# Side-chain substitutions in a minibinder against a transposase-family protein

The target is a transposase IS204/IS1001/IS1096/IS1165 zinc-finger domain-containing protein from Actinomycetota, possibly represented here by a single domain.

Target sequence: MRATTAFNTLLGLEGVVVEDVGFADDQVKVAVRLRRKKLLCPVAGCGFTTRSRVDTRPEDSWWRSLDLGAWKTIVTARLRRLDCPCHGVLVEQVGFARHRVRCTRDFEDLVAWCASKMESR

Starting minibinder, 92 residues: DHLSKGNYVVLIEYKISSGNVFMIPLNFRNEGYSRKEIRKEILKALREVDPGTIIIRMEVMPSPKKHVVSLKELLETVKVILKVIIEPLKKQ

Computed backbone of the complex, before any changes:
């Protein structure tokens, strides 16, 4: 089993393919691409989609995900921009993170779970 | 100890021989394994990579994820992941 396949399975990030796994300093960097050809407007309630991108951003976007022992897990992707009729030019929505939040939904869920367990105890 | 068929997440806290502690969720489809069998299989898989591994605690709860893998596939994934993440730590 390839490392990219194993990371794709373990992380279970919605709508992505793991393309590369690299280690530097205290981080494991997991480069992904989105499976979806359609771009989604990130504004809540909008729902606009298109296959026509304005561009692809030159810099990687990144999100903190669940730690792997001593490694901090950083997910990276090059995101595209769309021109929403209602909201203008925006970076596309991803399924694994809330818009403009620098951690994955899985990271947020684990933190919330840990907080609830401490409160219950 | 009985666990019905369905999608689950196991939240496992475990310590490997280097002293590193992992606390990660493992999402899988249960097809008839008990909680004890799941714990045993996960520990066995971890110890194939690092024989000194112990499980500190384990919790099993229904998974919100719709697309999960079998326990067998998850065990292979966990072994590959652990091998990959500990190899850089051995470098000096």
């Amino acid at each position: 089993m390839r490392a990219t396949t194993a990371f794709n399975t373990l992380l279970g990030l919605e709508g992505v393919v793991v393309e590369d796994v690299g280690f530097a300093d205290d981080q494991v960097k997991v480069a992904v691409r989105l499976r979806r050809k359609k771009l989604l407007c990130p504004v809540a309630g909008c729902g606009f989609t298109t296959r026509s991108r304005v561009d692809t951003r030159p810099e990687d976007s990144w999100w903190r995900s669940l730690d792997l022992g001593a490694w901090k897990t950083i997910v990276t992707a090059r995101l595209r921009r769309l021109d929403c009729p209602c909201h203008g030019v925006l970076v596309e929505q991803v399924g694994f993170a809330r818009h403009r939040v620098r951690c994955t939904r899985d990271f947020e869920d684990l933190v919330a779970w840990c907080a609830s367990k401490m409160e219950s105890r | 100890d009985h666990l019905s068929k369905g999608n689950y997440v196991v939240l496992i806290e475990y310590k490997i021989s280097s002293g590193n502690v992992f606390m990660i969720p493992l999402n899988f489809r249960n097809e008839g394994y008990s909680r004890k069998e799941i714990r045993k299989e996960i520990l066995k898989a971890l110890r194939e990579v690092d024989p000194g591994t112990i499980i500190i605690r384990m919790e099993v709860m229904p998974s919100p994820k719709k697309h999960v893998v079998s326990l067998k596939e998850l065990l292979e994934t966990v072994k590959v992941i652990l091998k990959v993440i500990i190899e850089p730590l051995k470098k000096q």

The site is largely hydrophobic. The binder's second helix lies along target Met1, Ala6, Phe7, Thr9 and Leu10 and extends to Phe23 and Trp71. Its strands cover target Leu66, Leu68, Gly69, Leu110 and Trp113, while binder Lys65 and Glu59 form salt bridges with target Asp106 and Lys117, respectively.

All structures and binding changes come from computational modelling, not from measurement. Each candidate is made from the working design, the best so far, and compared with it.

## Candidate 1

With Leu11Ala + Val21Ala + Thr77Lys + Val80Ala, the binder is predicted to bind far less strongly. The model cannot place it reliably. Originally, binder Leu11 rests on target Leu110 and Trp113, and binder Thr77 and Val80 flank target Ala6. Trimming hydrophobic side chains while adding a charge probably spoils this packing, though no single substitution can be blamed.

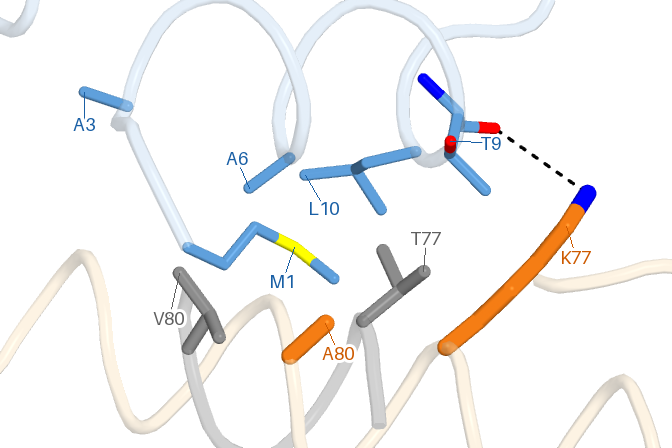
Thr77Lys and Val80Ala near target Met1, Ala6 and Thr9, with old side chains gray, new ones orange and target residues blue. In every panel, a dashed line is a polar contact in that particular model; the discussion ignores those that don't recur across predictions.

## Candidate 2

Glu59Val + Met61Tyr + Lys65Arg + Ile85Asp is likely to bind far less avidly than the working design. No dependable complex emerges. Ile85Asp is a natural suspect, since it puts a carboxylate where isoleucine sat among target Phe23, Leu68 and Trp71, and burying a charge is costly. The other substitutions, however, involve both salt bridges and the packing on target Trp113.

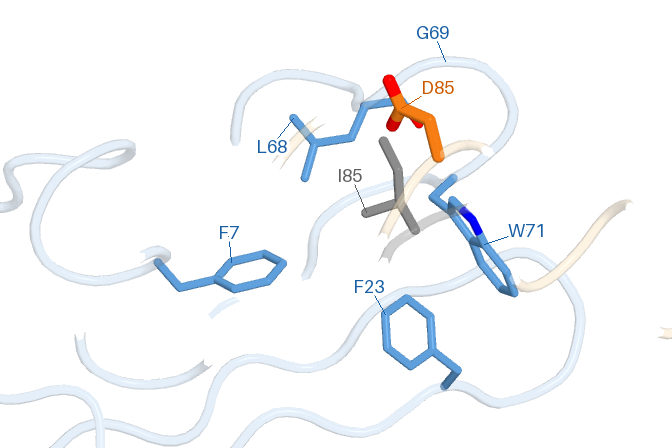
Ile85Asp, overlaid on the earlier pose, among target Phe23, Leu68 and Trp71.

## Candidate 3

For Asn20Asp + Phe22Arg + Glu59Gly, the predicted strength of binding is about unchanged, and the starting design stays. The binder shifts: Arg22 meets target Gly69 and Ala70, whereas phenylalanine covered Leu68 and Gly69, and binder Gly59 gives up the bridge to target Lys117. Some helix contacts also go, but new ones may compensate, including binder Leu74 against target Leu10.

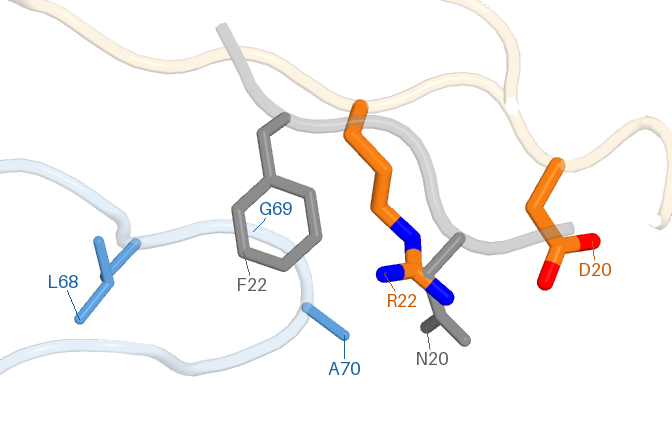
Phe22Arg and Asn20Asp beside target Leu68, Gly69 and Ala70.

## Candidate 4

In Leu26Ile + Asn27Asp + Glu59Gly, the modelled association is stronger, and all three substitutions enter the working design. Binder Ile26 only grazes target Thr9, and binder Asp27 makes no lasting contact. Binder Gly59 loses the bridge to target Lys117 and most contact with Trp113. Binder Ile24 gains packing on target Leu10, which may reflect a better-seated strand, but the contacts explain little of the gain.

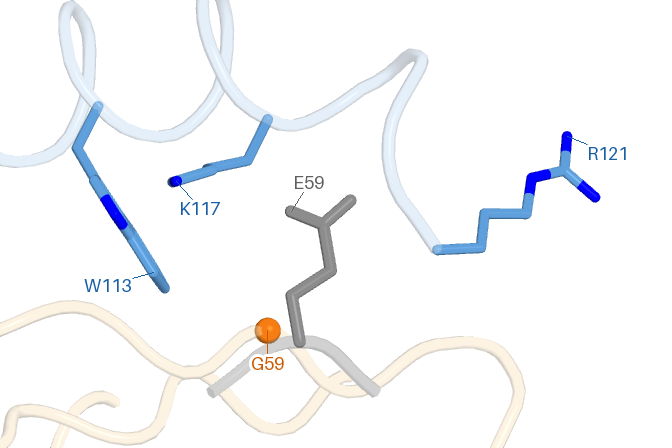
Glu59Gly near target Trp113, Lys117 and Arg121.

## Candidate 5

The computed verdict on Arg57Trp + Lys65Ala + Thr77His is strongly destabilizing for binding. The binder's placement becomes uncertain. Alanine cannot reproduce the side-chain hydrogen bond from binder Lys65 to the backbone of target Gly12, and histidine may fit poorly against target Ala6 and Thr9. The replaced Arg57 only brushed target Met118.

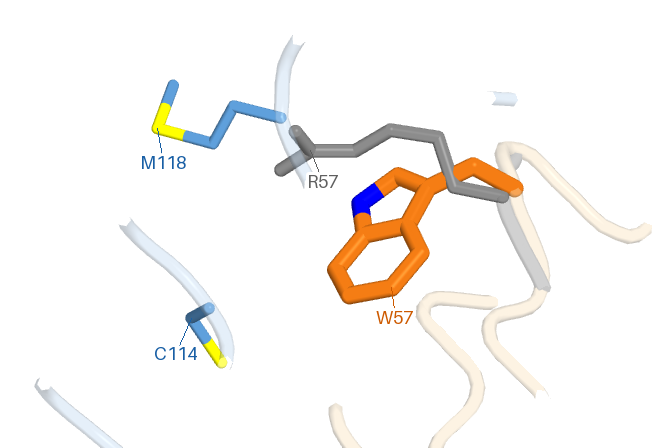
Arg57Trp, overlaid on the earlier pose, near target Cys114 and Met118.

## Candidate 6

If the binder carries Met61Leu + Lys66Asp + Glu73Met + Thr77Ala, it is expected to bind far less strongly. Again there is no trustworthy pose. Binder Lys66 and Glu73 had little contact with the target, so the loss may arise where binder Met61 met target Trp113, or where binder Thr77 met target Ala6 and Thr9.

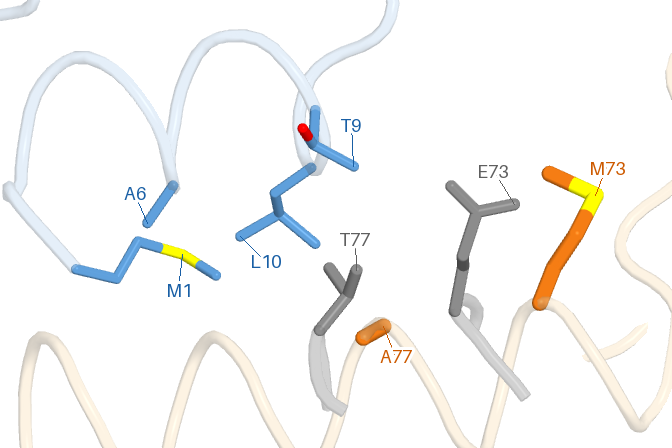
Thr77Ala and Glu73Met near target Met1, Ala6 and Thr9.

## Candidate 7

Val9Thr + Pro25Lys + Val60Ile is likely to bind about as well as the working design and is not retained. Binder Lys25 keeps proline's contact with target Leu66 and adds a salt bridge to Asp106, while the binder's new Thr9 reaches target Trp113. These additions bring no evident net benefit, perhaps because polar groups must shed water to make them.

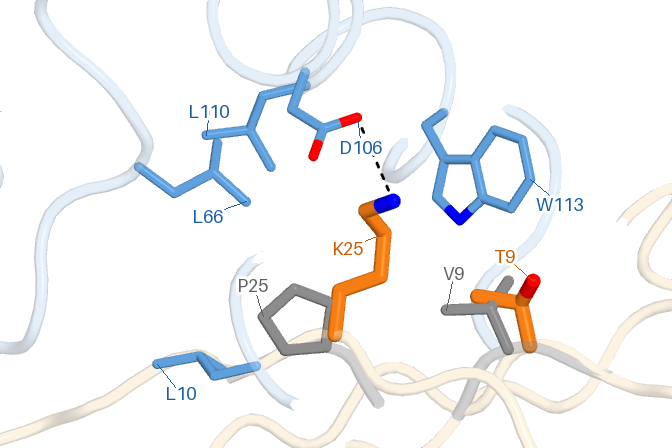
Pro25Lys and Val9Thr with target Leu66, Asp106 and Trp113.

## Candidate 8

For Pro25Gly + Ile26Thr + Met61Ile, the computed strength of binding shrinks. Binder Ile61 still leans on target Trp113, and binder Thr26 gains a hydrogen bond to the backbone of target Thr9. Glycine, however, abandons proline's packing on target Leu66 and may loosen the strand, plausibly outweighing the new bond.

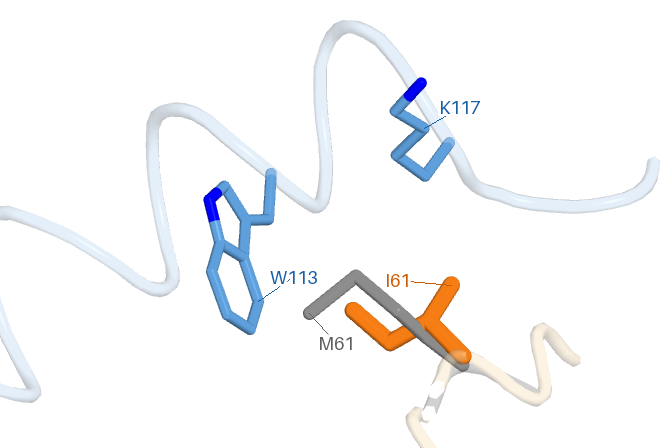
Met61Ile beside target Trp113 and Lys117.

## Candidate 9

In Lys65Asn + Thr77Met + Ile81Lys + Leu89Trp, the predicted association is far weaker. The model settles on no reliable arrangement. Binder Ile81 was nestled against target Ala6 and Leu10, nonpolar surroundings that probably suit lysine badly, although three other contact positions change with it.

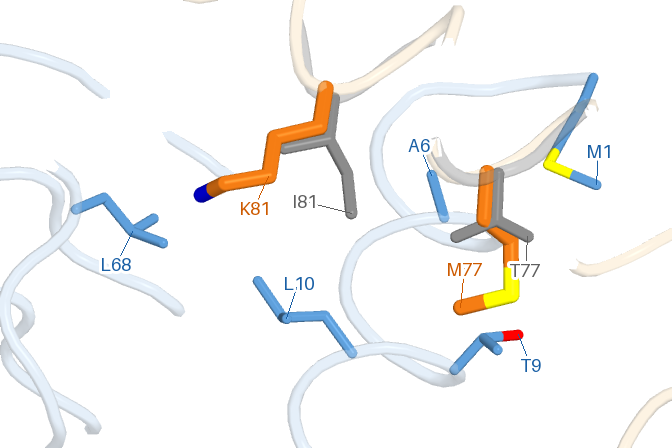
Ile81Lys and Thr77Met, overlaid on the earlier pose, near target Ala6, Thr9 and Leu10.

## Candidate 10

Lys65Asp + Val84Ile + Ile85Ser + Leu89Phe is modelled as strongly destabilizing for binding. Binder Asp65 loses the hydrogen bond to target Gly12. Binder Ser85 keeps its backbone hydrogen bond to target Trp71 and touches Leu68, but no longer packs against the rings of Phe23 and Trp71. These losses seem to outweigh the broader contacts of binder Ile84.

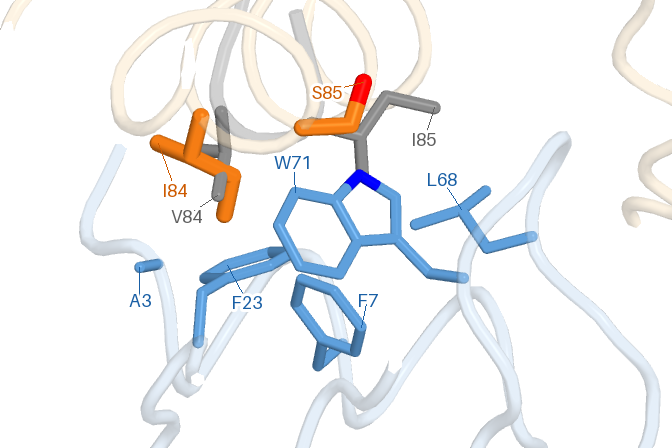
Ile85Ser and Val84Ile among target Phe7, Phe23, Leu68 and Trp71.

## Candidate 11

With Pro25Gly + Ile26Thr + Thr77Trp + Val84Thr, the binder is predicted to bind less strongly. Binder Trp77 spreads over target Met1, Ala6, Thr9 and Leu10 and hydrogen-bonds to the Ala6 backbone. Yet the binder's loop residues Lys65 and Val69 lose their holds on target Gly12 and Thr9, possibly displaced by the large ring. Glycine again forfeits the contact with target Leu66.

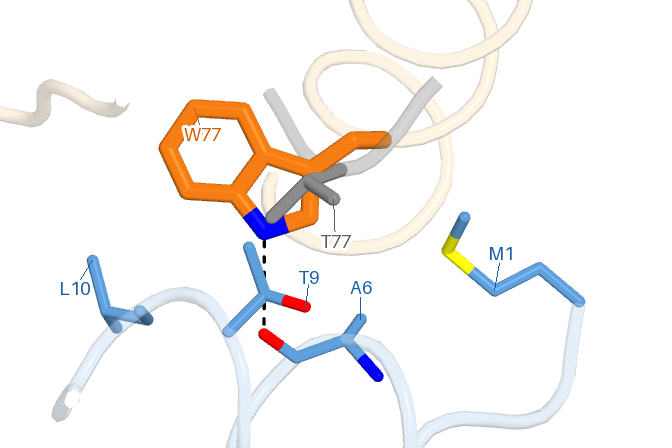
Thr77Trp against target Met1, Ala6, Thr9 and Leu10.

## Candidate 12

Ile26Phe + Leu43Glu + Gly59Glu is expected to bind less avidly than the working design. Binder Glu59 recovers its contacts with target Trp113 and Lys117, and binder Phe26 reaches target Leu10. Meanwhile, binder Lys65 loses its hydrogen bond to target Gly12, and binder Glu76 leaves target Met1. Restoring a salt bridge apparently does not pay for disturbances elsewhere.

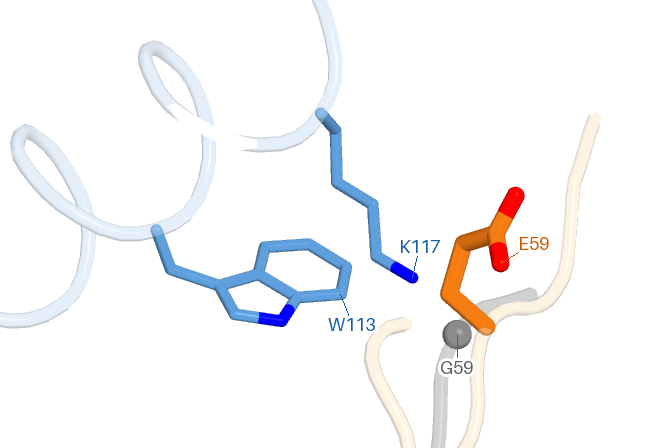
Gly59Glu beside target Trp113 and Lys117.

## Candidate 13

For Ile24Leu + Ile55Val + Pro88Glu, the predicted strength of binding grows greatly, and this becomes the working design. The contacts change surprisingly little. Binder Leu24 still meets target Leu10, binder Glu88 still lies on target Phe23 and Trp71, and binder Ile85 trades target Phe23 for Leu68. Binder Val55 stays clear of the target. Removing proline may regularize the helix while glutamate's methylene groups preserve the packing, but that substitution is not tested alone.

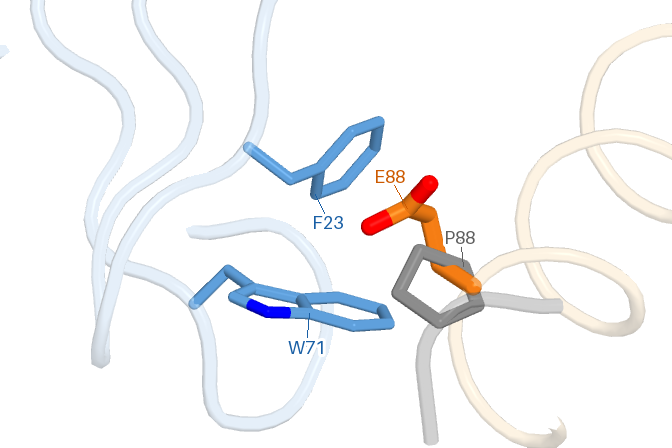
Pro88Glu against target Phe23 and Trp71.

## Candidate 14

In Phe22Glu + Arg39Ser + Glu88Asp + Leu89Gly, the modelled association is far weaker. No credible binding mode is found. Binder Phe22, Glu88 and Leu89 all touched target Trp71, so their smaller or more polar replacements probably uncover that ring. Serine is also unlikely to maintain binder Arg39's contacts with target Arg121.

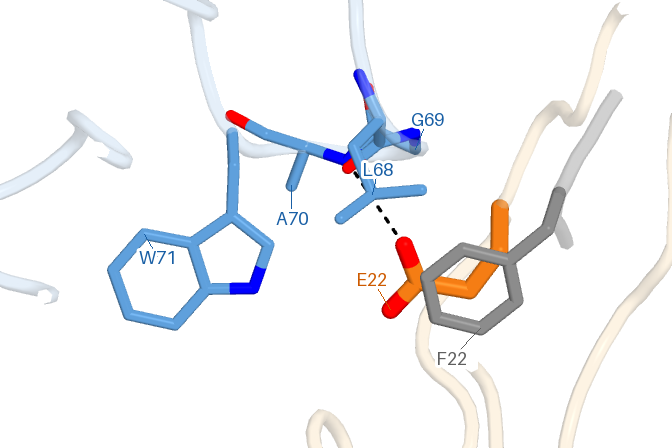
Phe22Glu near target Leu68, Gly69 and Trp71.

## Candidate 15

Val9Ser + Ile12Phe + Pro25Lys + Leu43Glu is computed to stabilize binding, and all four substitutions are carried forward. Of these, only Lys25 steadily contacts the target, laying its aliphatic stem on target Leu66 and pairing its charge with Asp106. The same bridge brought no net gain in candidate 7, so the accompanying substitutions probably matter, perhaps through the binder's own fold.

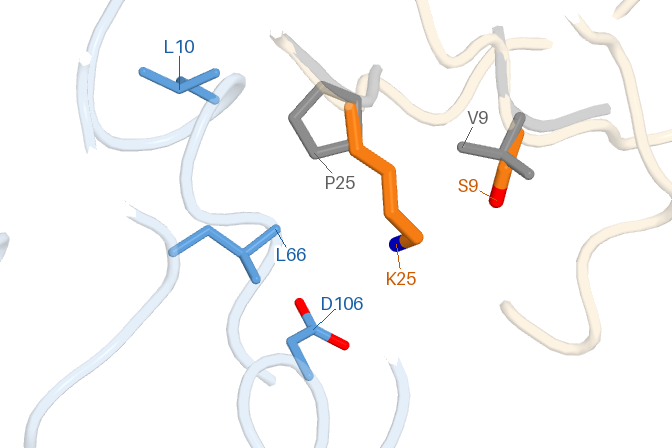
Pro25Lys and Val9Ser with target Leu10, Leu66 and Asp106.

## Candidate 16

If the binder carries Leu11Phe + Phe22Lys + Glu88Lys, it is expected to bind less strongly. The binder moves, and its Phe11 reaches target Asp109 and Leu110 as well as Trp113. Binder Lys22 hydrogen-bonds to the backbone of target Gly69 but leaves Leu68, and neither new lysine packs on target Trp71. Binder Lys65 also loses its bond to target Gly12. The new contacts appear to be a poor exchange.

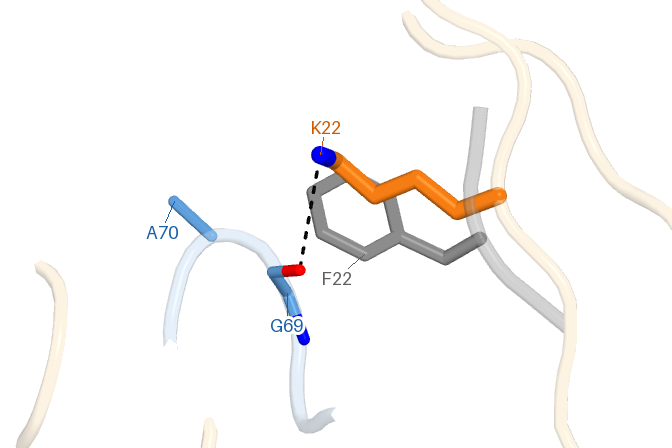
Phe22Lys near target Gly69 and Ala70, with the old binder overlaid on the new pose.

## Candidate 17

Val80Phe + Val84Met + Glu88Phe is predicted to bind less avidly than the working design. Binder Phe80 extends to target Arg2 and Ala3, and binder Met84 keeps valine's partners, but binder Phe88 loses target Phe23. Binder Ile81 and Ile85 also part from target Ala6 and Leu68, respectively, suggesting that the added bulk keeps the helix from seating closely.

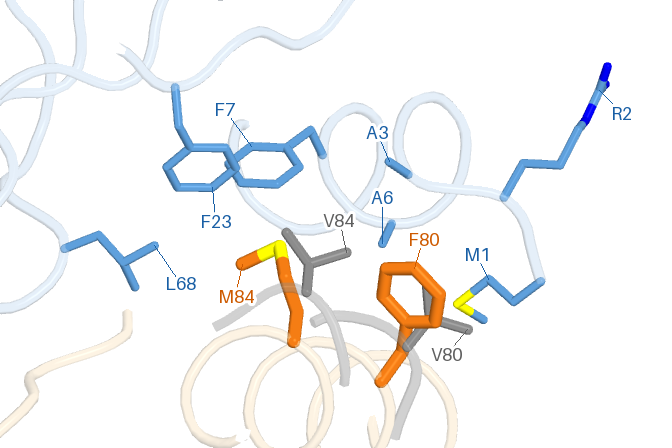
Val80Phe and Val84Met among target Met1, Arg2, Ala3, Ala6, Phe7 and Phe23.

## Candidate 18

For Phe22Gly + Leu24Gln + Glu73Pro, the computed strength of binding shrinks sharply. Glycine removes the ring that covered target Leu68, Gly69 and Trp71, and glutamine sets a polar side chain against target Leu10. Proline may distort the second helix, consistent with binder Val69 and Glu76 leaving target Thr9 and Met1. New packing elsewhere does not make up the difference.

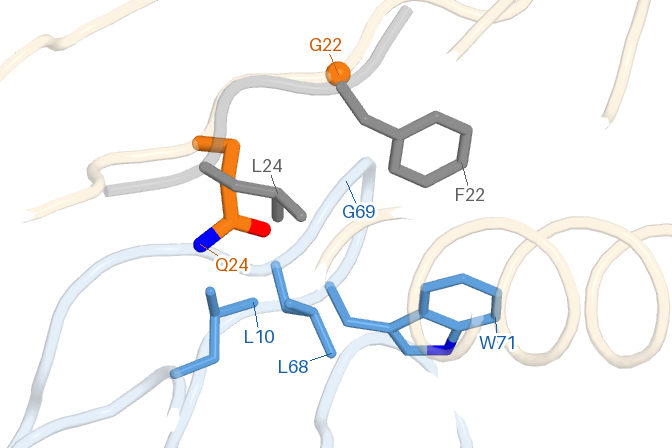
Phe22Gly and Leu24Gln near target Leu10, Leu68, Gly69 and Trp71.

## The resulting design and the preferences of the site

Candidate 15 is the best overall and is predicted to bind far more strongly than the starting design. It combines the substitutions of candidates 4, 13 and 15.

Final sequence: DHLSKGNYSVLFEYKISSGNVFMLKIDFRNEGYSRKEIRKEIEKALREVDPGTIVIRMGVMPSPKKHVVSLKELLETVKVILKVIIEELKKQ

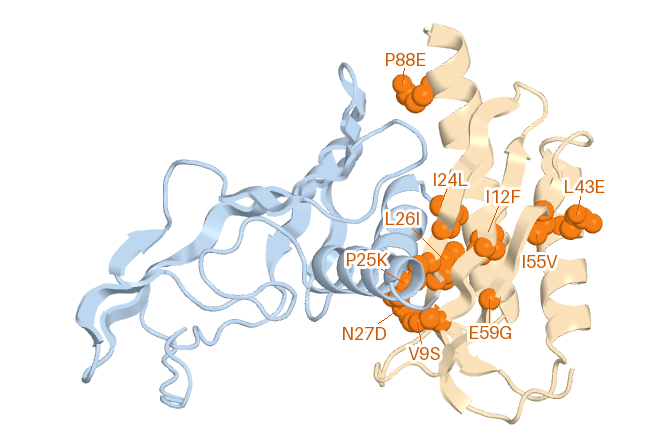
The final complex, with the target pale blue, the binder pale orange and side chains that differ from the start as orange spheres.

Because substitutions always came in groups, preferences at individual positions remain inferences. The predictions favor a helix face of modestly sized, mostly hydrophobic side chains. Binder Thr77, Val80 and Ile81 fit around target Ala6, and binder Val84, Ile85 and Leu89 cover the aromatic patch of target Phe7, Phe23 and Trp71. Glutamate in place of proline at binder position 88 accompanies the largest gain.

On the strands, the favored design places binder Phe22 over target Leu68, Gly69 and Trp71, binder Leu24 on target Leu10, and binder Leu11 on target Trp113. Lysines at binder positions 25 and 65 pair with target Asp106, the latter also bonding to the backbone of target Gly12. The salt bridge to target Lys117 appears dispensable.

The predictions disfavor designs with charged or small polar residues at binder positions 81 and 85, extra bulk at 77 and 80, or glycine at 22 and 25. Every candidate that replaces binder Lys65 or Thr77 fares worse, and replacing binder Phe22 is tolerated only with arginine, in a shifted pose. Overall, they favor keeping the hydrophobic face closely seated over adding contacts that displace it.